# Mutating an antibody Fv against the energy transducer TonB

The target is TonB from a Gemmatimonadota bacterium, possibly a single domain of it: MWDQDIEGQTLLRVRVNDVGRVDDVEIMQSSGHPALDTAAVRGARSLRFEPARRNGKRIEVWAQVPVEFSKQAQPGGGDRY

The starting antibody pairs a heavy and a light variable domain: VH: EVQLQQSGTVLARPGASVKMSCEASGYTSTVVEIHWVKQRPGQGLEWIGAIHLYSGVISYIQKFKGKAKLTAVTSTTSVYMELSSLTNEDSAVYYCTLWDLSTGREYWGQGTLVTVSA VL: EIVLTQSPVTLSVTPGDSVSLSCRASRDVNNFFHWFQQTSHESPRLLIKYADERASGIPSRFSGSGSGTDFTLSINSVETEDFGMYFCQQDLGFIATFGGGTKLEIK

A model of the two together, with the target as the first chain:
């Protein structure tokens, strides 16, 4: 039940393939709340990225994605879910 | 390799209950879900509910609340579904499926046939 | 509960034809939307996940498109093993639903 006043951060790393799709997700650091971690993983599967490039060619990379659970907006790039 | 082995065919009387199992093996991810799906002969698929093995959360579609009960044994890879107060409408094949949320891969068990007759 | 409406109910084609199957959701499901195939009385299999991503081992003649409420499964040059049932599914949140299915049959 994650729609309460529970706050926390799940740190994910996601593998982004050469067409910008997520094809693997790992929990790097749990929020301490498995239900929030599950919501973070489910959300990460749906993300779309611009493919990374090396010398003009699209490549597969791992990216870190912090997912914060808060009712307040936060400065910076963590509050996207 | 991921495998889902379901328990065998059940013949039951109206009003009885049945408990069927789904044993999942070969997955390595932490965040996995086991879903249950009903299919009556010659008909489409109905989603029943899911158990989220990482969080322990269980969800049901409204039609199956009170009809189906999902459980998991905390020390094993087995998930169970119990159907109560059986009627002829419960005669169907019941599938379990596994979603590995890390890889996005999805797997189906072979199904359990339940036949309810007087 | 999110209702998925598939059309047509039945689609009769000759092998080699290209076809599109439609599924409309009663609410915006973003890309939490999947297609399944069942070509025998055996278990279904996943064809397309997250609207447009082919599942592992699925031939390139299958493709998916759409987002939100309107989704399409396309089969380029239908082969004889493709005849059977096709189901759409949404899984936005922790409760999923299936569409009623489209039967792809030989003309």
């Amino acid at each position: 039940m994650w729609d309460q006043d529970i706050e926390g951060q799940t740190l994910l790393r996601v593998r982004v393939n050469d067409v910008g799709r997520v094809d693997d997700v790992e929990i790097m650091q749990s929020s301490g709340h498995p239900a929030l971690d599950t919501a973070a993983v489910r959300g990460a599967r749906s993300l779309r990225f611009e493919p990374a490039r090396r010398n003009g060619k699209r490549i597969e990379v791992w990216a870190q994605v912090p997912v914060e659970f808060s009712k307040q907006a936060q400065p910076g790039g963590g509050d996207r879910y | 390799e991921v495998q889902l082995q379901q328990s065998g065919t059940v013949l039951a009387r109206p009003g009885a209950s049945v408990k069927m199992s789904c044993e999942a093996s070969g997955y390595t991810s932490t965040v996995v879900e086991i879903h249950w799906v009903k299919q009556r002969p010659g008909q489409g698929l109905e989603w029943i509910g899911a158990i989220h093995l990482y969080s322990g959360v269980i969800s049901y579609i409204q039609k199956f609340k009170g009809k189906a009960k999902l459980t998991a044994v905390t020390s094993t890879t087995s998930v169970y579904m119990e159907l109560s107060s059986l009627t002829n409408e419960d005669s169907a094949v019941y599938y379990c499926t596994l979603w590995d949320l890390s890889t996005g891969r999805e797997y189906w068990g072979q199904g359990t046939l339940v036949t309810v007759s007087a | 509960e999110i209702v998925l409406t598939q059309s047509p109910v039945t689609l009769s084609v000759t092998p080699g034809d290209s076809v599109s199957l439609s599924c409309r959701a009663s609410r915006d499901v973003n890309n939490f939307f999947h297609w399944f195939q069942q070509t025998s009385h055996e278990s279904p299999r996943l064809l397309i996940k997250y609207a447009d991503e082919r599942a592992s081992g699925i031939p390139s003649r299958f493709s998916g498109s759409g987002s939100g409420t309107d989704f399409t499964l396309s089969i380029n040059s239908v082969e004889t093993e493709d005849f059977g049932m096709y189901f759409c599914q949404q899984d936005l949140g922790f409760i999923a639903t299936f569409g009623g299915g489209t039967k792809l049959e030989i003309k």

Residues are numbered sequentially along each chain, not by an antibody scheme. All structures and effects on binding described here are computed predictions, with no laboratory measurement behind them.

## The site

The antibody faces a helical stretch of the target running from P34 to S46, the neighbouring strand from D23 to I27, and nearby loops. Target R21, R42, R45 and R48 give this surface considerable positive charge.

At the start of the helix, heavy Y54 and S55 cover target P34, while heavy V31 meets target T38. Heavy E33 forms a salt bridge with target R42, and heavy S102 hydrogen-bonds to the strand at target V25. At the other end, light Y50 lies against target R45, and light D52 pairs with target R21 and R48.

Each variant is made from the best design so far, called the baseline, and compared with it.

## Heavy V31→P and L101→M

With heavy V31→P and L101→M, the antibody is predicted to bind far more weakly. In the baseline, V31 of CDR-H1 rests against target T38, and L101 of CDR-H3 against target R42. The variant cannot be placed reliably, so its contacts are unknown. Proline may distort its loop, but either mutation could be responsible, and neither is kept.

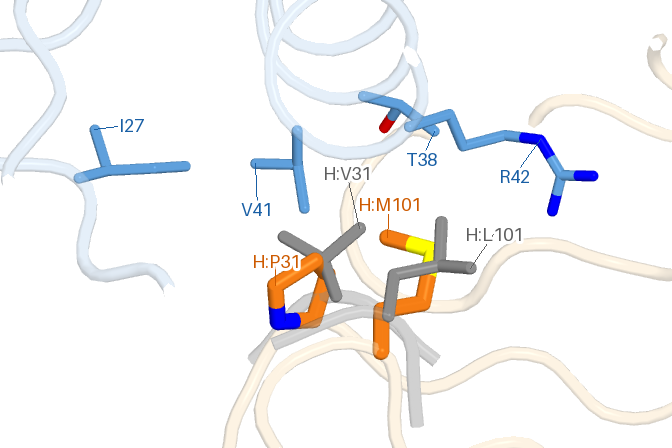
Heavy V31→P and L101→M near target I27, T38, V41 and R42, with old side chains in gray, new ones in orange and target residues in blue. Throughout, dashed lines are the polar contacts of just the one model drawn; some don't hold up in repeat predictions, and the text doesn't count them.

## Heavy S102→N

Heavy S102→N ranks better and becomes the baseline. Asparagine preserves the hydrogen bonds that serine makes from CDR-H3 to the backbone of target V25, along with the bond from its own backbone to target R45. The new contact lies elsewhere, between heavy V31 and target V41. The longer polar side chain may seat the antibody a little differently, though its own contacts do not explain the gain.

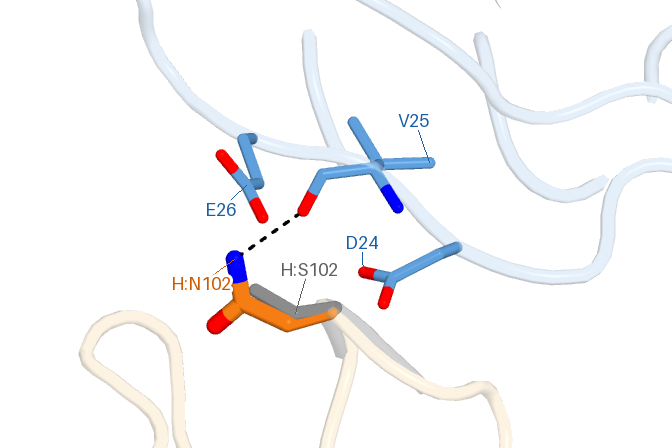
Heavy S102→N beside target D24, V25 and E26.

## Heavy Y54→P and light D52→E

Combining heavy Y54→P with light D52→E is predicted to be very harmful. The tyrosine, in CDR-H2, spreads over target I27, P34 and D37 and hydrogen-bonds to that aspartate. Light D52, in CDR-L2, forms salt bridges with target R21 and R48. No dependable complex emerges for the variant. Proline lacks both the aromatic ring and the hydroxyl, while glutamate keeps the charge but extends its reach. Their effects cannot be separated, and both are dropped.

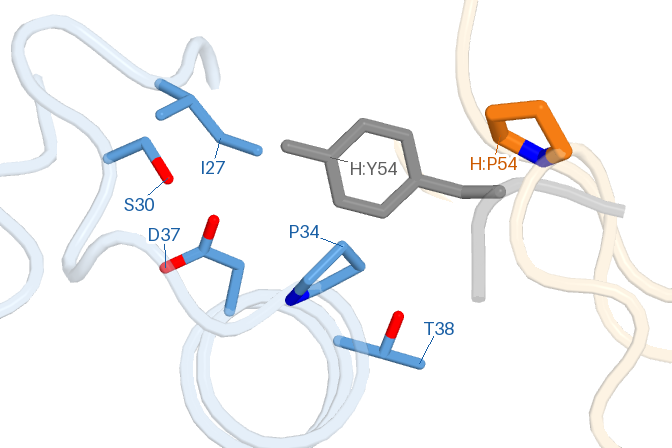
Heavy Y54→P, overlaid on the baseline pose, with target I27, S30, P34, D37 and T38.

## Heavy S55→R and light F94→M

The variant carrying heavy S55→R and light F94→M is much less likely to bind, by the model, and is discarded. The small heavy S55 sits against target P34 and A35, and light F94 of CDR-L3 leans on target R42. Where their replacements would sit is uncertain. Arginine may be too bulky for the start of the helix, or poorly suited to the partial positive charge that such helix ends carry.

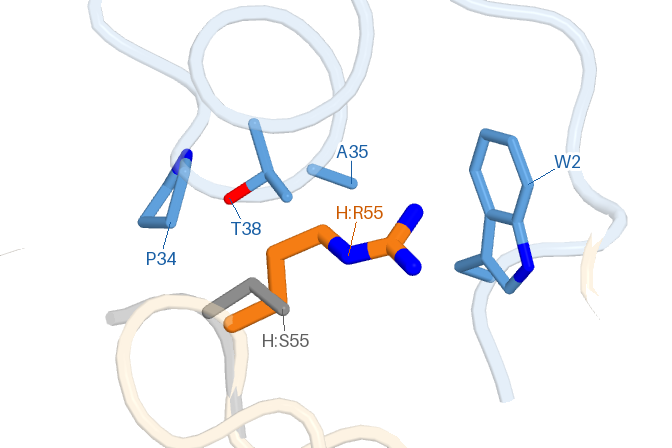
Heavy S55→R with target W2, P34, A35 and T38.

## Light E53→Q

On its own, light E53→Q ranks far worse, so the baseline stands. The CDR-L2 glutamate lies against target R21, whereas the glutamine variant has no trustworthy placement. The two side chains are similar in shape, which suggests that losing a negative charge near the target's arginines is costly in this particular background.

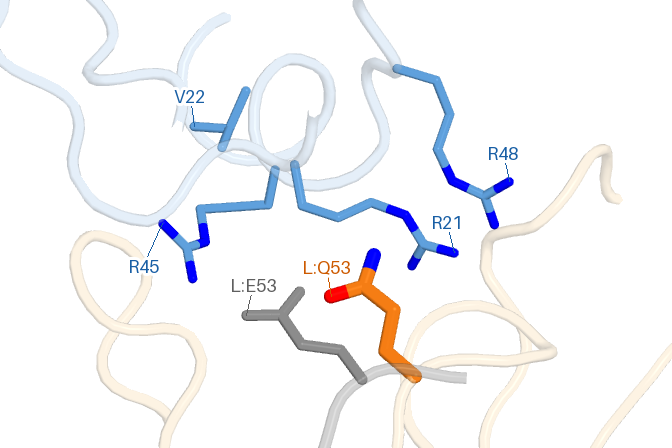
Light E53→Q with target R21, V22, R45 and R48.

## Light L92→G

Light L92→G is predicted to be harmless but offers no advantage, and it is not kept. The CDR-L3 leucine only grazes target R42, and glycine makes no consistent contact. Since the entire side chain can go with little effect, it probably contributes little to the interface.

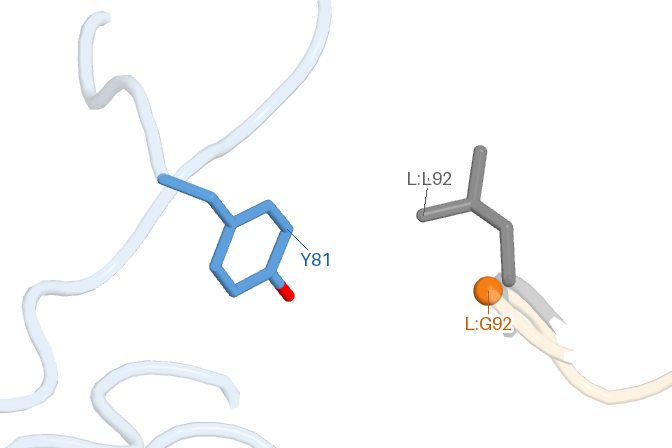
Light L92→G with target Y81.

## Heavy H52→D, light N31→S and light F94→L

The modelled interface improves with heavy H52→D, light N31→S and light F94→L, and all three enter the baseline. Heavy H52 hardly reaches target T38 and R42, but aspartate, a good partner for a hydroxyl, settles against T38 and hydrogen-bonds to it. In CDR-L1, serine trades the asparagine's hydrogen bond to the target S46 backbone for one to target R48. Light L94 gives up the phenylalanine's contact with target R42.

The surroundings also adjust. The heavy T103 backbone bonds to target R45, and light F32 meets target R42 and G43, while heavy L101 and light G93 let go of R42. The new polar pairings plausibly help, but no single mutation can take the credit.

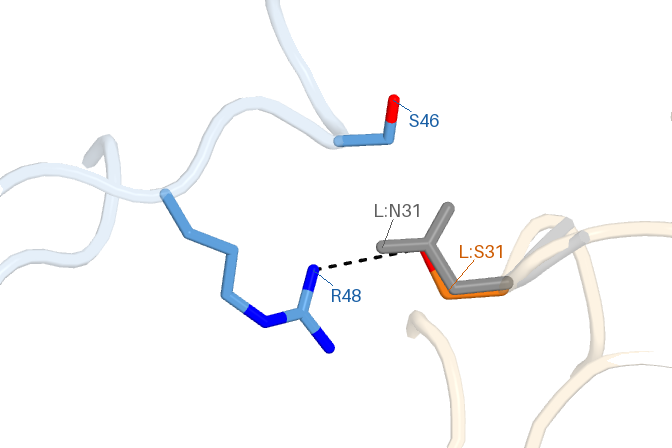
Light N31→S beside target S46 and R48.

## Heavy G104→A

With heavy G104→A, the antibody is predicted to bind more weakly, so glycine stays. Alanine turns a marginal CDR-H3 contact with target R45 into a closer one. However, the heavy T103 backbone loses its bond to that arginine, light F32 leaves target G43, and light D52 loses its salt bridge to target R48. Even a methyl group here seems able to unsettle other contacts.

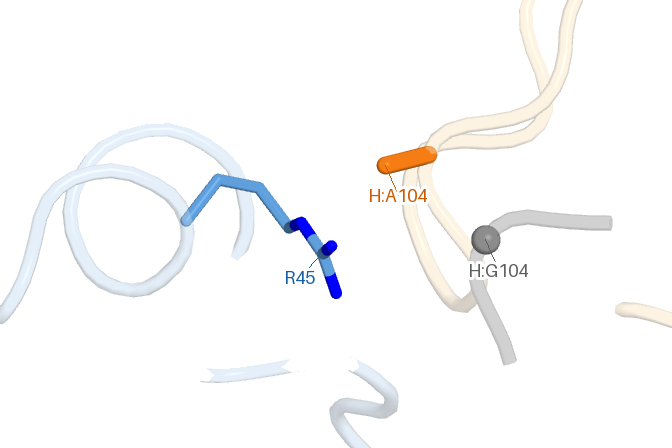
Heavy G104→A beside target R45.

## Light F32→Q and E53→Q

Together, light F32→Q and E53→Q give an antibody predicted to bind more tightly, and both are carried forward. Light F32 lies across target R42, G43 and S46. Glutamine keeps the contacts with R42 and S46 and adds a hydrogen bond to the R42 backbone, which a phenyl ring cannot offer. Light Q53 rests against target R21, which the glutamate only brushes in this baseline. Heavy L101 and light G93 regain target R42, while light D91 loses a salt bridge to it.

Because light E53→Q alone ranks far worse in an earlier background, light Q32 is a tempting explanation. The baseline has changed in between, however, so the credit remains shared.

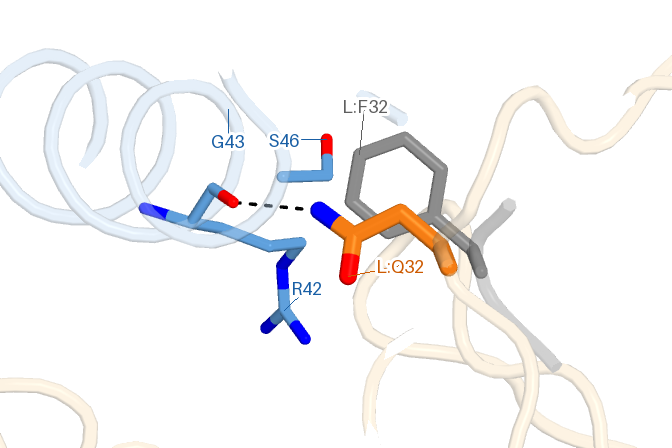
Light F32→Q beside target R42, G43 and S46.

## Heavy L101→Q

The modelled interface deteriorates sharply with heavy L101→Q, which is rejected. Leucine lies against target R42, but glutamine finds no lasting contact with the target. Arginine has a hydrocarbon stem as well as a charged tip, and a nonpolar neighbour probably suits it better here than an amide does.

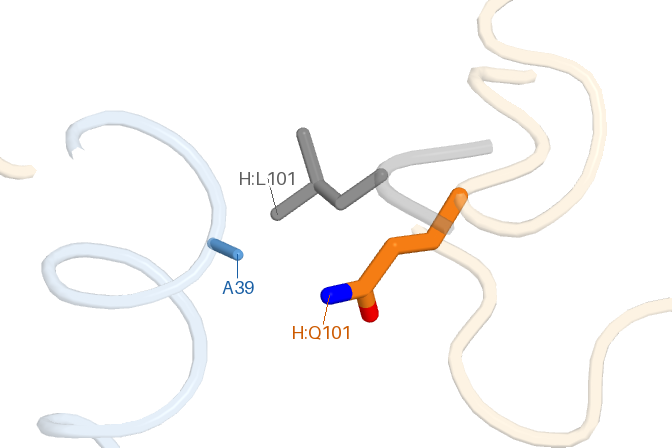
Heavy L101→Q near target A39, with the baseline antibody overlaid on the variant's pose.

## Heavy Y54→M, light D52→L and light D91→I

The combination of heavy Y54→M, light D52→L and light D91→I ranks far worse and is set aside. Its position on the target is unresolved, leaving only chemistry as a guide. Methionine cannot reproduce the tyrosine's hydrogen bond to target D37, and leucine cannot form salt bridges with target R21 and R48. Light D91 has only a faint contact with target R42, but isoleucine removes yet more negative charge opposite a positive surface.

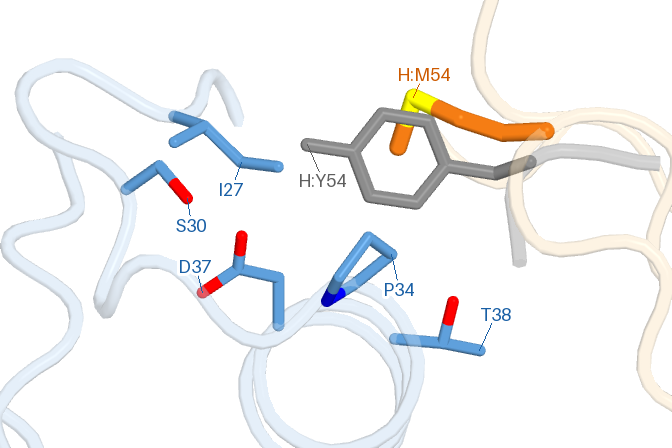
Heavy Y54→M, overlaid on the baseline pose, with target I27, S30, P34, D37 and T38.

## Heavy G104→T

By the model, heavy G104→T makes binding less likely, and the baseline is unchanged. Threonine presses against target R45, which glycine scarcely meets. Light D91 gains a salt bridge and a backbone hydrogen bond to target R42, but heavy V31 leaves target V41, heavy L101 leaves target R42, and the heavy N102 backbone releases target R45. As with alanine, a closer local contact appears to come at the expense of others.

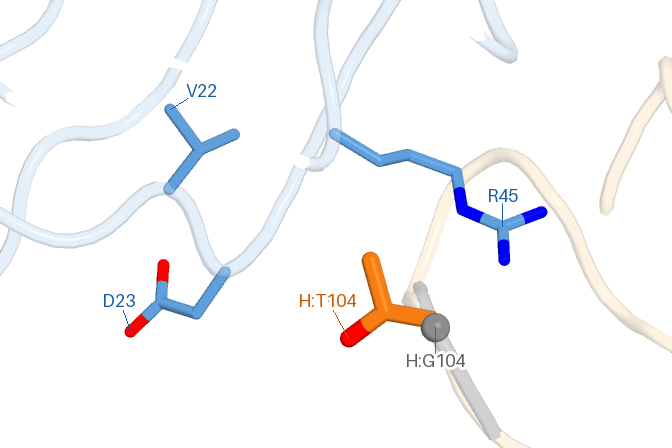
Heavy G104→T with target V22, D23 and R45.

## Heavy Y54→I, V57→M and G104→Y

Heavy Y54→I, V57→M and G104→Y are jointly predicted to be very harmful, and none is retained. Isoleucine reduces the tyrosine's broad contact with target I27, P34 and D37 to a slight touch on P34. The larger residues gain nothing, since heavy M57 remains marginal at target A35, as does heavy Y104 at target R45. Hydrogen bonds from heavy N102 to target R45 and from light Q32 to target R42 also disappear. Losing the heavy Y54 ring is a plausible contributor, though it is not isolated.

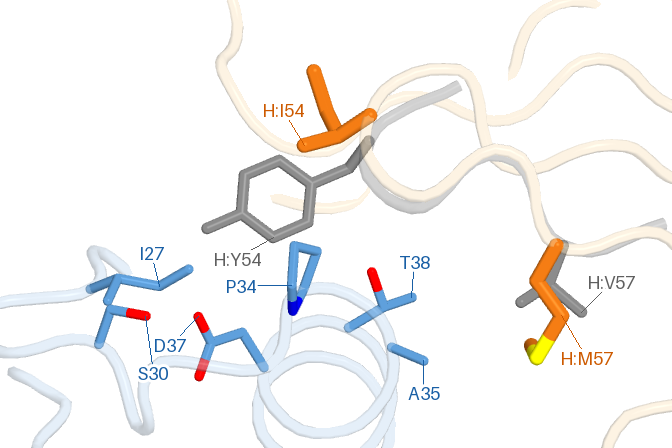
Heavy Y54→I and V57→M with target I27, P34, A35 and D37.

## Light D91→E

Light D91→E ranks about the same as the baseline, which keeps its aspartate. Either acid sits in CDR-L3 at the fringe of target R42. With the charge preserved and no close fit to disturb, the extra length appears to matter little.

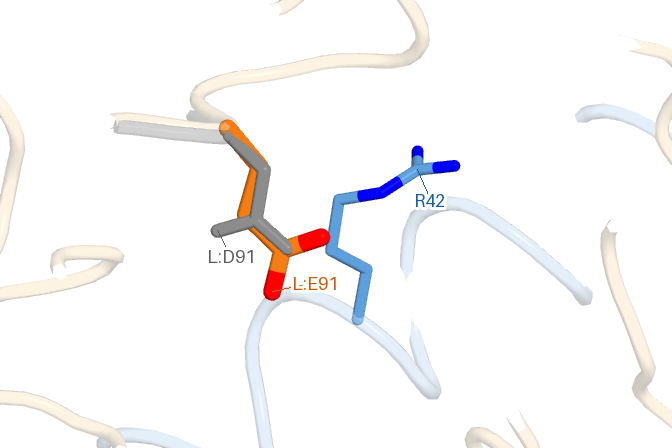
Light D91→E near target R42.

## Heavy Y54→I and G104→S

Pairing heavy Y54→I with G104→S yields a variant predicted to bind much more weakly, and it is dropped. No reliable bound arrangement is found. Isoleucine again removes the ring that covers target I27 and P34 and the hydrogen bond to target D37, while serine adds a side chain beside target R45. Either change could contribute.

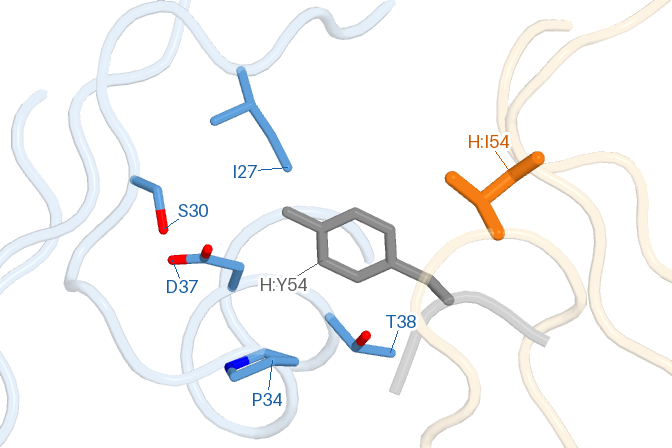
Heavy Y54→I with target I27, S30, P34, D37 and T38.

## Heavy Y54→R, L101→P and N102→Y

With heavy Y54→R, L101→P and N102→Y, the model finds binding far less likely, so the baseline holds. The original residues engage the start of the target helix, target R42 and the target V25 backbone, respectively. The variant's contacts cannot be assigned with confidence. Proline might bend CDR-H3 away from the target strand, but too much changes at once to identify a cause.

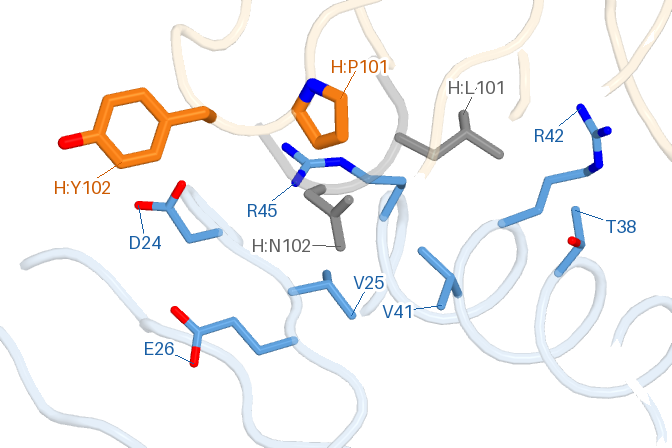
Heavy L101→P and N102→Y, overlaid on the baseline pose, with target residues including V25, V41, R42 and R45.

## Heavy N102→S, light Q32→F and light L94→F

Restoring three starting residues through heavy N102→S, light Q32→F and light L94→F ranks far worse, and the reversions are not adopted. Serine keeps the bonds to target V25 and R45, and light position 94 stays peripheral to target R42. Light F32 regains target G43 but lacks the glutamine's hydrogen bond to the R42 backbone.

Elsewhere, the light D91 backbone gains a bond to target R42, while heavy V31 loses target V41 and light S31 loses target R48. The result supports the baseline residues as a group.

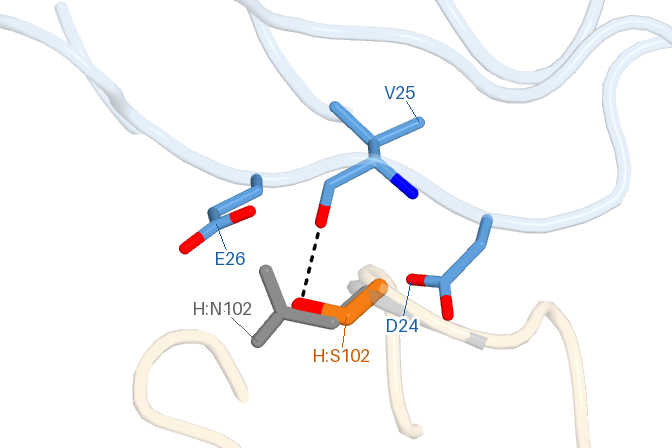
Heavy N102→S beside target D24, V25 and E26.

## Heavy G104→E

Heavy G104→E makes the modelled interface deteriorate greatly and is rejected. Where glycine hardly meets the target, glutamate contacts target D23 and forms a salt bridge with target R45. Light K49 also ceases to sit near that like-charged arginine. Against these apparent benefits, heavy V31 loses target V41 and light S31 loses its bond to target R48.

Alanine, threonine and glutamate each rank worse here, suggesting that the loop needs glycine's small size or backbone freedom. Repulsion from target D23 may add to the cost of glutamate.

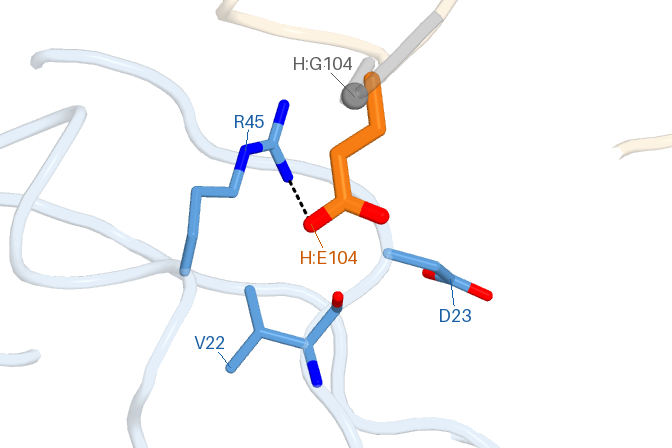
Heavy G104→E with target V22, D23 and R45.

## The resulting design

The best design overall has this sequence: VH: EVQLQQSGTVLARPGASVKMSCEASGYTSTVVEIHWVKQRPGQGLEWIGAIDLYSGVISYIQKFKGKAKLTAVTSTTSVYMELSSLTNEDSAVYYCTLWDLNTGREYWGQGTLVTVSA VL: EIVLTQSPVTLSVTPGDSVSLSCRASRDVNSQFHWFQQTSHESPRLLIKYADQRASGIPSRFSGSGSGTDFTLSINSVETEDFGMYFCQQDLGLIATFGGGTKLEIK

It carries heavy H52→D and S102→N with light N31→S, F32→Q, E53→Q and F94→L. It ranks far better than the starting antibody, and its interface is predicted with confidence.

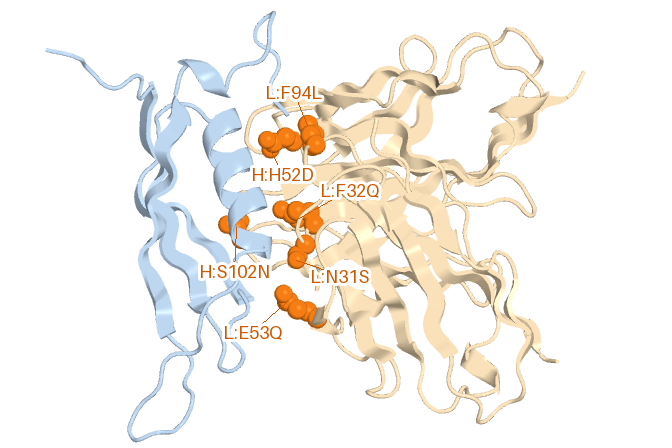
The whole final complex, with the target in pale blue, the antibody in pale orange and side chains that differ from the start as orange spheres.

## What this target wants from a binder

Along the early part of the target helix, the predictions favor an aromatic hydrogen-bond donor, heavy Y54, over target I27, P34 and D37. Beside it they favor a small residue at heavy 55 and a short acceptor, heavy D52, for target T38. These preferences are tentative because they come from combined mutations.

Around target R42, the favored design mixes chemistries: an acid at heavy E33, a nonpolar side chain at heavy L101, and an amide at light Q32 that reaches the target backbone. At the strand, heavy position 102 pairs with target V25, and asparagine ranks above serine. Light Y50 covers target R45 and S46, the acidic light D52 serves target R21 and R48, and the small polar light S31 also bonds to R48.

The predictions argue against adding a side chain at heavy G104, putting glutamine at heavy 101, or introducing proline into the contacting loops, although proline is only tried alongside other mutations. Light 91 and 92 tolerate the single changes tried, and light 53 appears to depend on its context. Overall, the predictions favor modest polar changes suited to their surroundings, and even a new salt bridge can rank worse when other contacts are lost.